# Editing a minibinder against ParE

The target is plasmid stabilization system protein ParE from Burkholderiaceae: MGQAKLKLLILEEAQEDTKDLCRYILRSFSAETWKQTSAELAVTFGNIRQFPQSGYVPAELSDFGCLNFREALSGRNRAIYGVCDDAIYIHFVTDTRRDLRTLLQKRLLRSRW

The starting design is a helical minibinder of 93 residues: MSEAIEKIAKEYIKQFKRAKRRYERKIKKAAGDDDDAREKIRKLYRKMKMSLLILQLEFDPEAYRYAHKNGIDPSSIAGPIDRVKRVVLDLLD

Folding the sequences together gives this model.
Amino acid sequence: MGQAKLKLLILEEAQEDTKDLCRYILRSFSAETWKQTSAELAVTFGNIRQFPQSGYVPAELSDFGCLNFREALSGRNRAIYGVCDDAIYIHFVTDTRRDLRTLLQKRLLRSRW
Amino acid sequence: MSEAIEKIAKEYIKQFKRAKRRYERKIKKAAGDDDDAREKIRKLYRKMKMSLLILQLEFDPEAYRYAHKNGIDPSSIAGPIDRVKRVVLDLLD
């Protein structure tokens, strides 16, 4: 195992995804469930850094010819990421059952201006 | 802002416009009064929206990669990212 792992950067919109997931789990389940979920995500991010090419291209994106993103499962969730020169960018953190197309539309309407 | 990030944004805007025109031609070919034609047009419009959203999503890592390589604070590229989102919204309108 090399010592030079790629940096993993969580994009602002994925940070908002994670906050949304946290609020959902606390409302619908428990703080214990959130602690378990966040620990699973941390393991998943570590695995992505170690093996960035191991994820699969999400079917929702490959159907439209987009092969630049990969997904890694984390319990009932998934992280969708892109691998660039010397960094990994986390674009989504979402329940595996949620429709990625709906999430993309929601992001388009979310503005920071 | 960096000229390179603006150049990348311009190339993606060209791709947005090309994708929209391609689907508009398909929609025009599908025109008709029956329920089958209306459903086909609705499906083509949904595919057009998804294609534009995916193109916008592909722009983000390219902009962040440029900022990372050049020591630019990622927060400083929010403007170009928001402008690309605005173009996509206008094209979907």
């Amino acid at each position: 195992m090399g010592q030079a792992k790629l940096k993993l950067l969580i994009l602002e919109e994925a940070q908002e995804d994670t906050k949304d997931l946290c609020r959902y789990i606390l409302r619908s389940f428990s703080a214990e469930t959130w602690k378990q979920t966040s620990a699973e995500l941390a393991v998943t991010f570590g695995n992505i850094r170690q093996f960035p090419q191991s994820g699969y291209v999400p079917a929702e994106l490959s159907d439209f010819g987009c092969l630049n993103f990969r997904e890694a499962l984390s319990g009932r969730n998934r992280a969708i990421y892109g691998v660039c020169d010397d960094a990994i960018y986390i674009h989504f953190v979402t329940d595996t059952r949620r429709d990625l197309r709906t999430l993309l539309q929601k992001r388009l309407l979310r503005s920071r201006w | 802002m960096s000229e390179a990030i603006e150049k990348i944004a311009k190339e993606y805007i060209k791709q947005f416009k090309r994708a929209k025109r391609r689907y508009e031609r398909k929609i025009k070919k599908a025109a008709g009064d029956d329920d089958d034609a209306r459903e086909k047009i609705r499906k083509l419009y949904r595919k057009m929206k998804m294609s534009l959203l995916i193109l916008q999503l592909e722009f983000d890592p390219e902009a962040y990669r440029y900022a990372h390589k050049n020591g630019i604070d990622p927060s400083s590229i929010a403007g170009p990212i928001d402008r690309v989102k605005r173009v996509v919204l206008d094209l979907l309108d």

The site on ParE combines hydrophobic helix residues (Leu61, Phe64, Leu104, Leu108) with an aromatic patch (Phe69, Tyr89, His91, Phe92). It also includes an acidic loop bearing Asp85 and Asp86, and a tail ending in Arg112 and Trp113.

All structures and outcomes here are computed predictions, not measurements, and real binding may differ. Each mutant is made from and compared with the reference, the best design so far. Edits always refer to binder residues.

## I81V+L92K

Problem. The starting design has no reliably placed complex, so its contacts are unknown. In helix 3, Ile81 shrinks to valine and Leu92 becomes lysine. Does I81V+L92K hurt predicted binding?

Solution. Yes, it hurts. The mutant cannot be placed reliably either, so contacts offer no explanation.

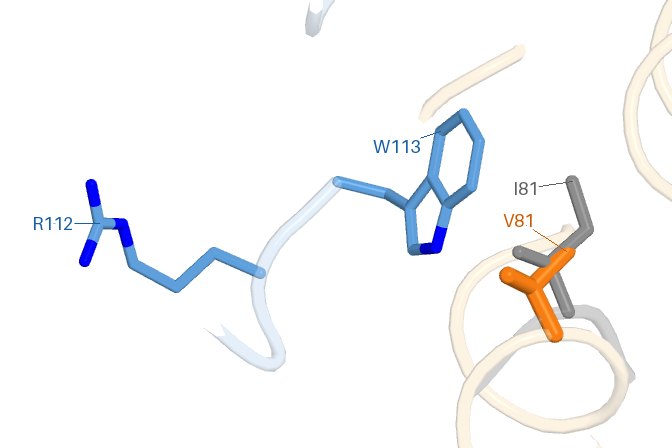
I81V is shown with target Arg112 and Trp113, with the old side chain gray, the new one orange and target residues blue. The close-ups each come from a single predicted structure, whose polar contacts are dashed; the description keeps to bonds found in a majority of the models.

## K47P

Problem. Lys47 in helix 2 becomes proline. Is K47P worth pursuing for binding?

Solution. No, it is predicted to bind worse. Its placement is uncertain, but proline lacks a backbone amide hydrogen and may disturb the helix.

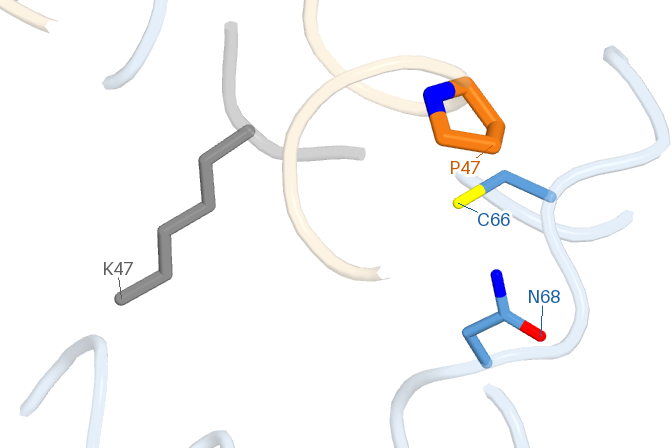
K47P is shown with target Cys66 and Asn68, with the old binder laid onto the new pose.

## K47Y

Problem. The same lysine becomes tyrosine. Which is expected to bind more tightly, K47Y or the reference?

Solution. The reference. A flexible, charged side chain gives way to a bulky ring, but without a dependable complex the cause remains open.

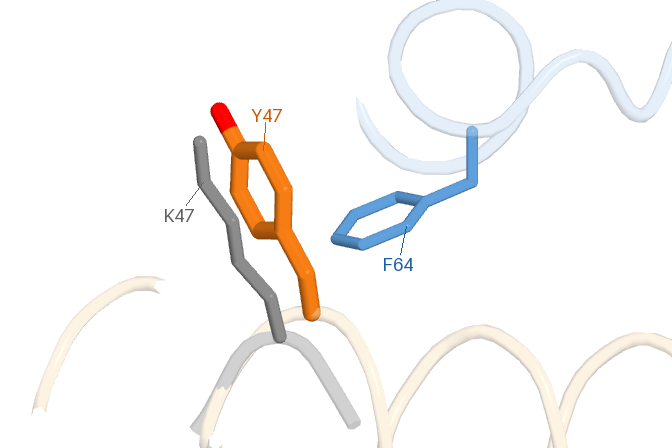
K47Y is shown with target Phe64.

## R65A+H68D

Problem. In helix 2, Arg65 becomes alanine and His68 becomes aspartate, making the surface more negative. Is R65A+H68D a gain-of-affinity change?

Solution. No, predicted affinity is about the same, and the binding mode remains unresolved. Neither edit is kept.

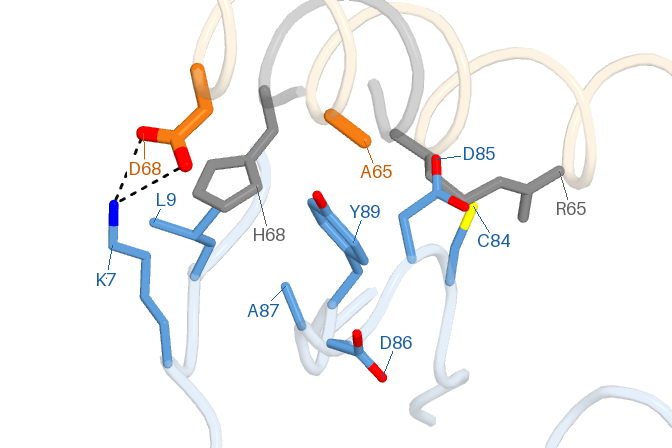
R65A+H68D is shown with target residues including Leu9, Asp85, Asp86 and Tyr89.

## M50K+D82K

Problem. Lysines replace hydrophobic Met50 in helix 2 and acidic Asp82 in helix 3. Would this mutant lose grip on the target?

Solution. Yes, its grip is expected to loosen. There are no trustworthy contacts to inspect, and neither edit can be blamed alone.

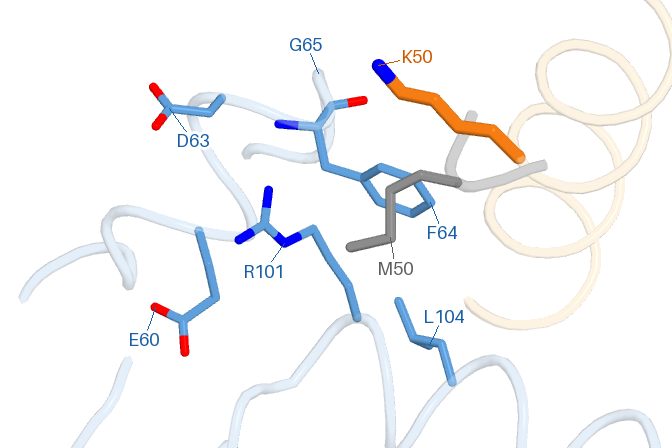
M50K is shown with target residues including Glu60, Phe64, Arg101 and Leu104.

## A78T+K85A

Problem. In helix 3, Ala78 becomes threonine and Lys85 becomes alanine. Good idea or bad idea for binding?

Solution. Bad idea; predicted binding drops. With the complex still uncertain, either the added branching or the lost charge could be responsible.

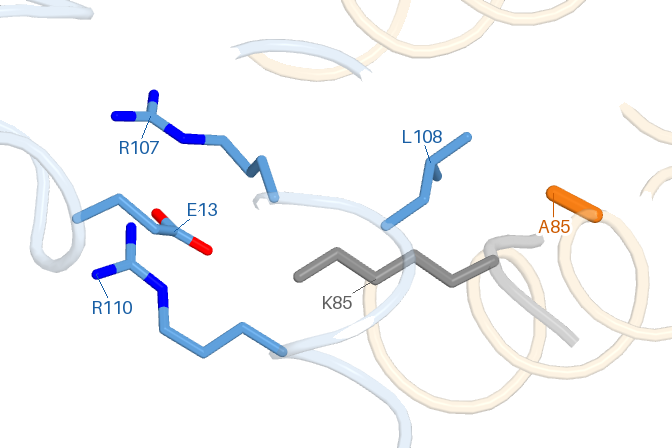
K85A is shown with target Glu13, Arg107, Leu108 and Arg110.

## R86E+L89K

Problem. Glutamate reverses the charge of Arg86, and lysine replaces Leu89, both in helix 3. Does R86E+L89K hurt binding?

Solution. No, modelled binding is essentially unchanged. The binder still has no settled position on ParE, and the edits are dropped.

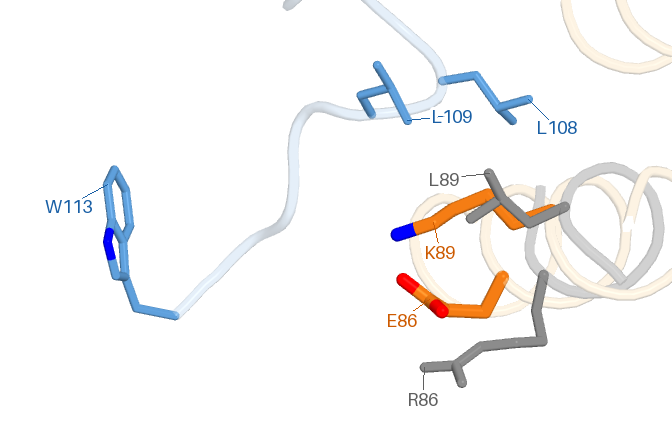
R86E+L89K is shown with target Leu108, Leu109 and Trp113.

## V88R

Problem. Small, nonpolar Val88 in helix 3 becomes arginine. Is V88R worth pursuing?

Solution. No, it is predicted to bind worse. A long, charged side chain may fit poorly here, though no reliable structure confirms this.

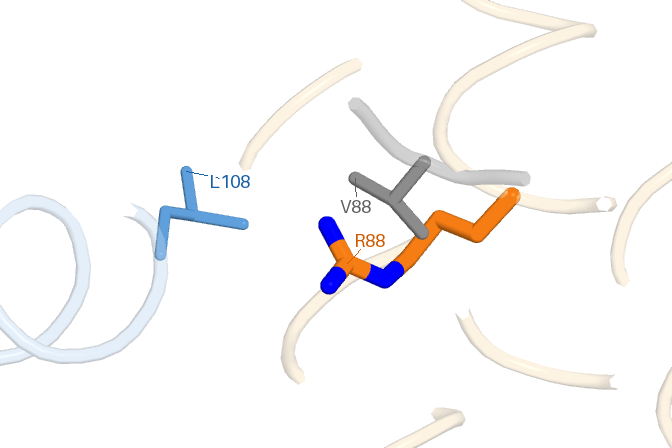
V88R is shown with target Leu108.

## I54L

Problem. Ile54 in helix 2 becomes its isomer, leucine. Which is expected to bind more tightly, I54L or the reference?

Solution. The reference, which is still the starting design. Contacts are unknown, but because size and hydrophobicity hardly change, side-chain shape may matter here.

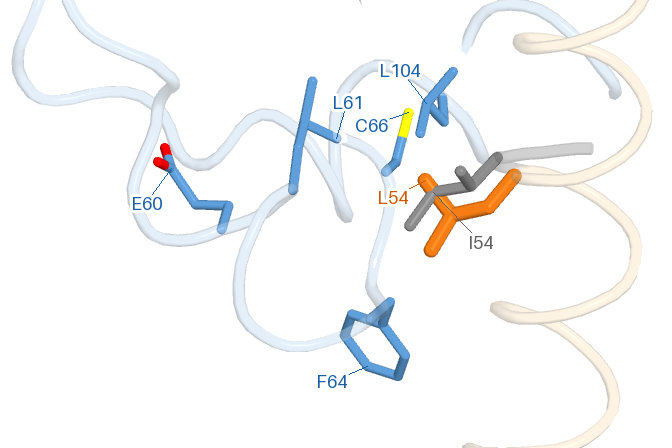
I54L is shown with target residues including Leu61, Phe64 and Cys66.

## P61H

Problem. Pro61 in helix 2 becomes histidine. Is P61H a gain-of-affinity substitution?

Solution. Yes, predicted affinity improves greatly, and this mutant becomes the reference. The binder now takes a well-defined position, with His61 lying against target Phe69, Tyr89 and His91 and hydrogen bonding to His91. Histidine probably suits this partly polar aromatic patch because it offers both a flat ring and hydrogen-bonding nitrogens, which proline's side chain lacks.

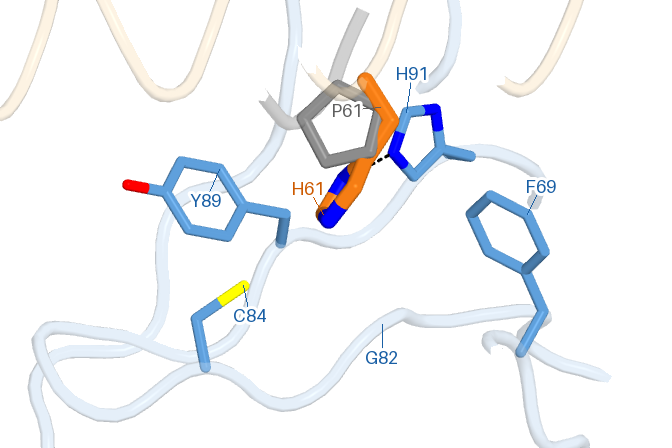
P61H is shown with target residues including Phe69, Tyr89 and His91.

## L57I+D82G

Problem. Leu57 in helix 2 nestles against target Phe69, His91, Phe92 and Leu104, while Asp82 in helix 3 touches target Trp113. With isoleucine and glycine in their respective places, would the binder lose grip?

Solution. Yes, its modelled grip loosens. Ile57 loses target His91 while keeping the other partners, and Gly82 makes no lasting contact. Isoleucine may fill the patch less well, and glycine may destabilize helix 3, but their effects cannot be separated.

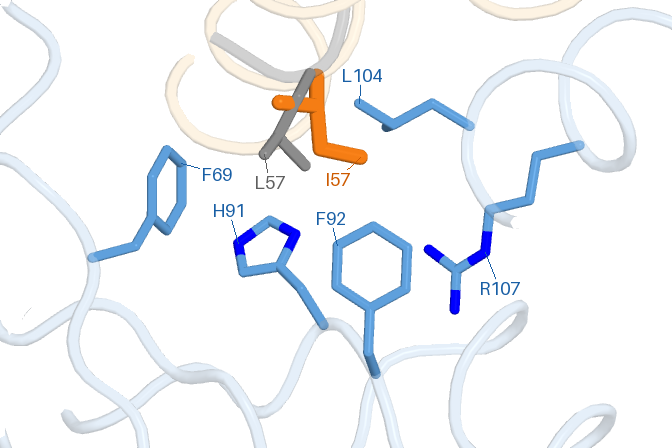
L57I is shown with target residues including Phe69, His91, Phe92 and Leu104.

## L57R

Problem. Now Leu57 alone changes, putting arginine into that same largely hydrophobic patch. Good idea or bad idea for binding?

Solution. Bad idea; predicted binding falls. Arg57 keeps leucine's partners and adds a salt bridge to target Glu13 and a hydrogen bond to target His91, but lies near the target's positive Arg107. Other contacts shift: binder Tyr64 gains packing with target Tyr89, for example, while binder Arg65 loses its salt bridge to target Asp86. Repulsion and the cost of placing a charge among nonpolar groups probably outweigh the new bonds.

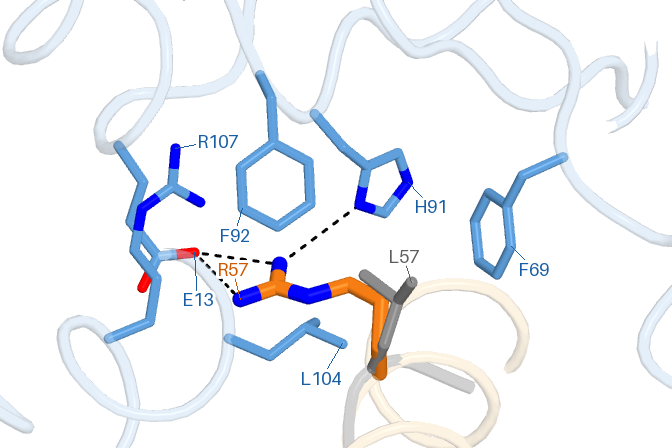
L57R is shown with target residues including Glu13, His91, Phe92 and Arg107.

## R46I

Problem. Arg46 in helix 2 sits near another positive residue, target Arg101. Does replacing it with isoleucine hurt binding?

Solution. No, predicted binding is essentially unchanged, and Arg46 stays. Ile46 only grazes target Arg101. The repulsion it removes may have been mild, and little packing is added.

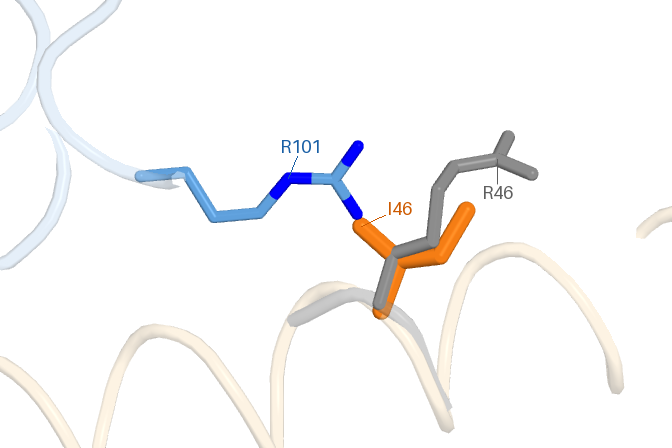
R46I is shown with target Arg101.

## K49Q+Q56L

Problem. In helix 2, Lys49 has no consistent target partner and Gln56 just brushes target Leu108. They become glutamine and leucine, respectively. Is K49Q+Q56L worth pursuing?

Solution. Yes, it is predicted to bind better, and both edits join P61H in the reference. Leu56 packs against target Leu108, and Gln49 lightly touches target Arg101 and Gln105. Binder Arg46 gains packing and a backbone hydrogen bond with target Arg101, while binder Met50 and Leu89 lose contact with target Glu60 and Leu109, respectively. Better hydrophobic packing and less positive charge near Arg101 are both plausible causes, but neither edit is tested alone.

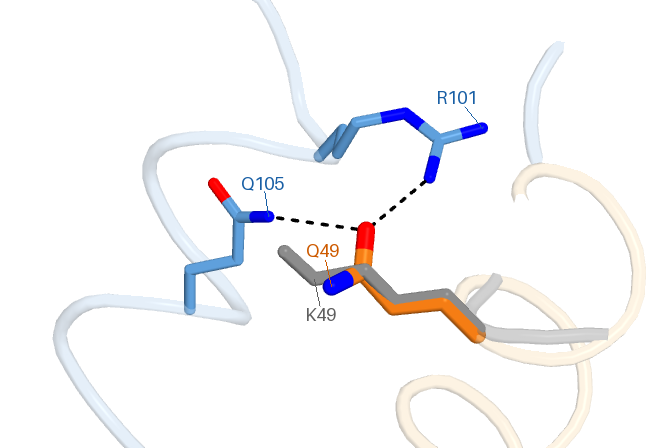
K49Q is shown with target Arg101 and Gln105.

## H61F

Problem. His61 now contacts target Phe69, Cys84, Tyr89 and His91, with a hydrogen bond to the last. It becomes phenylalanine. Which is expected to bind more tightly, H61F or the reference?

Solution. The reference. Phe61 keeps the packing and also reaches target Gly82, but cannot form the hydrogen bond. Binder Arg46 also loses its packing and backbone bond with target Arg101, and binder Lys69 its packing with target Asp86. A ring alone seems insufficient to match histidine, whose polarity probably matters.

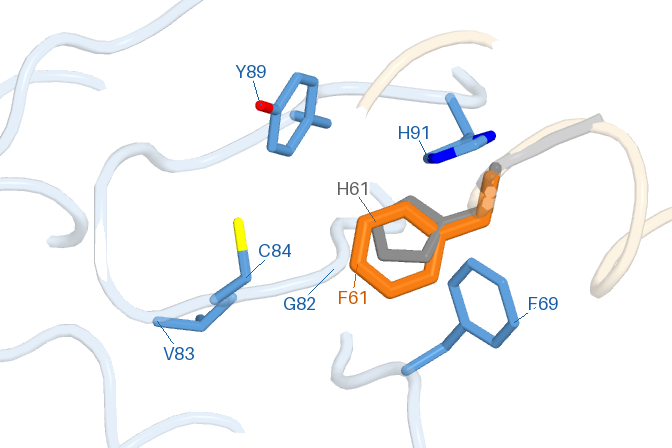
H61F is shown with target residues including Phe69, Gly82, Tyr89 and His91.

## K47R+S51A

Problem. Lys47 and Ser51 in helix 2 both rest against target Phe64. They become arginine and alanine. Is K47R+S51A a gain-of-affinity change?

Solution. No, computed affinity is about the same, so the reference stands. Both new residues still contact target Phe64, and Arg47 adds a salt bridge to target Asp63. Competition from water may leave that ion pair with little net value.

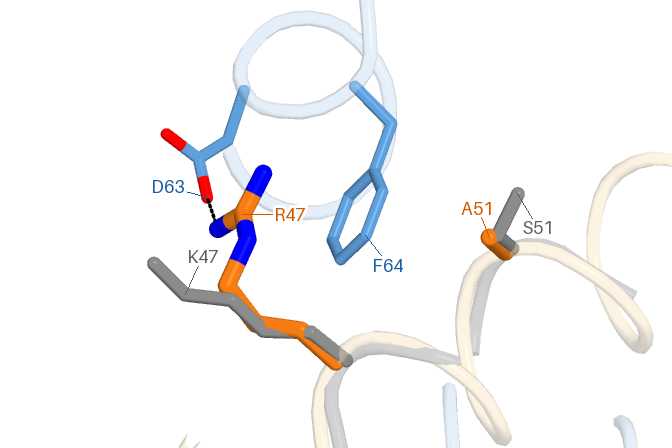
K47R+S51A is shown with target Asp63 and Phe64.

## Q15K

Problem. Gln15 in helix 1 has no persistent contact with ParE. If it became lysine, would the binder lose grip?

Solution. No, its predicted grip stays about the same, and the edit is not kept. Lys15 finds no target partner either, as expected for a position away from the interface.

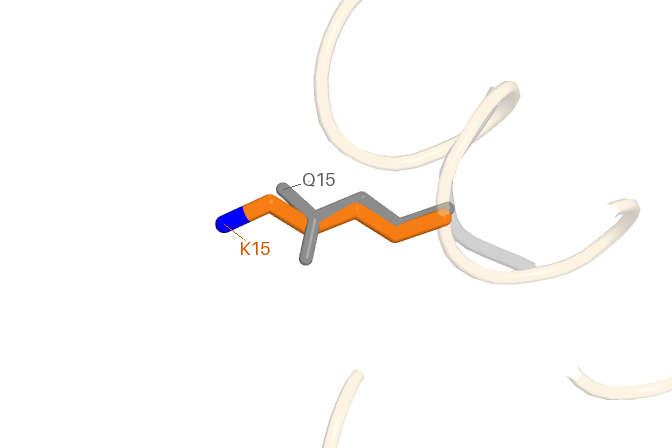
Q15K is shown with no target residue close enough to draw.

## L53Q+R65K

Problem. In helix 2, Leu53 lies against target Leu104, Gln105 and Leu108. Binder Arg65 contacts target Cys84 and Tyr89 and forms salt bridges with target Asp85 and Asp86. Glutamine at 53 and lysine at 65: good idea or bad idea?

Solution. Bad idea; modelled binding weakens. Gln53 retains only target Leu104. Lys65 keeps its packing but loses the salt bridges, and binder His61 loses target Cys84. Glutamine probably suits the leucine-rich surface poorly, and lysine may not span the acidic loop as arginine's broad tip does. Either edit, or both, could explain the decline.

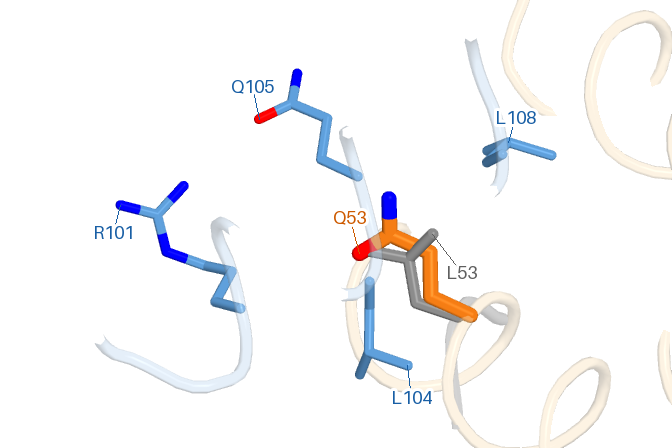
L53Q is shown with target Arg101, Leu104, Gln105 and Leu108.

## D82E

Problem. In the current reference, Asp82 hydrogen bonds to the backbone of target Arg112. Does lengthening it to glutamate hurt binding?

Solution. No, predicted binding holds steady, and Asp82 is retained. Glu82 loses the hydrogen bond and only skims the target's tail from Arg110 to Trp113, suggesting that this bond contributes little.

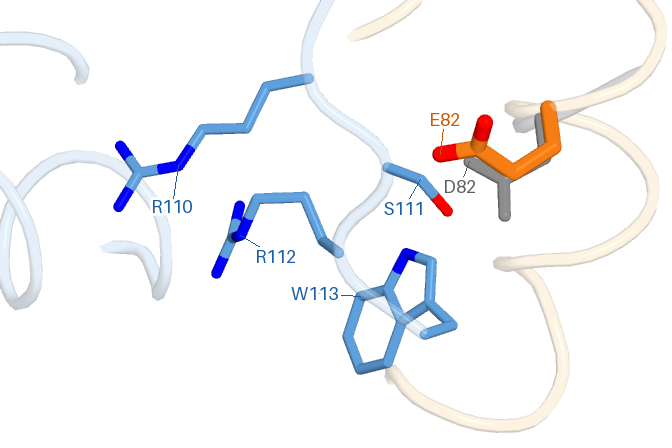
D82E is shown with target Arg110, Ser111, Arg112 and Trp113.

## The best design and what ParE wants

The best design, P61H+K49Q+Q56L, is predicted to bind far better than the start, with a confidently modelled interface: MSEAIEKIAKEYIKQFKRAKRRYERKIKKAAGDDDDAREKIRKLYRKMQMSLLILLLEFDHEAYRYAHKNGIDPSSIAGPIDRVKRVVLDLLD

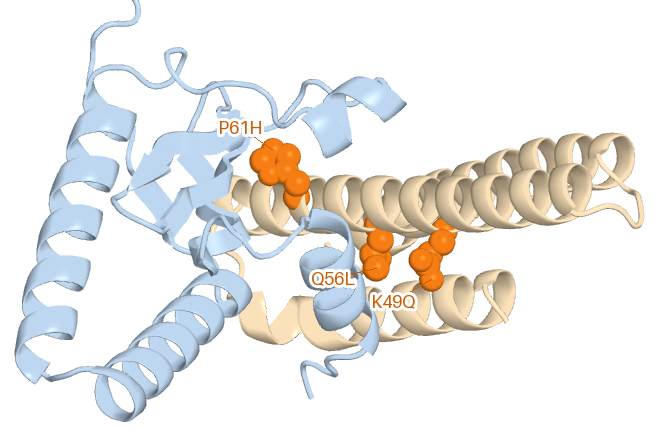
The final complex is shown with the target pale blue, the binder pale orange and the side chains that differ from the start as orange spheres.

The predictions favor an interface carried mainly by binder helix 2. The clearest preference is histidine at position 61, which both packs into the target's aromatic patch and hydrogen bonds to its His91. Nonpolar side chains cover the neighboring surface: binder Leu57 meets target Phe69, Phe92 and Leu104, binder Met50 and Ile54 meet target Phe64, and binder Leu53 and Leu56 meet target Leu108. Helix 3 adds Val88 and Leu89 against that same leucine.

Around this core, the favored design places Arg65 and Lys69 by the target's acidic loop and neutral Gln49 near target Arg101. Binder Asp60 pairs with target Arg112, and binder Lys85 with target Glu13. Support for these choices, as for positions 50, 53, 56 and 89, comes only from paired edits or modelled contacts, and Leu89 is replaced without apparent cost in the starting design.

The predictions argue against proline or phenylalanine at 61 and arginine at 57. Less securely, because those complexes are unresolved, they disfavor proline or tyrosine at 47, leucine at 54 and arginine at 88. An added salt bridge does not guarantee better predicted binding, so the safer course is to preserve the hydrophobic face and the histidine's hydrogen bond.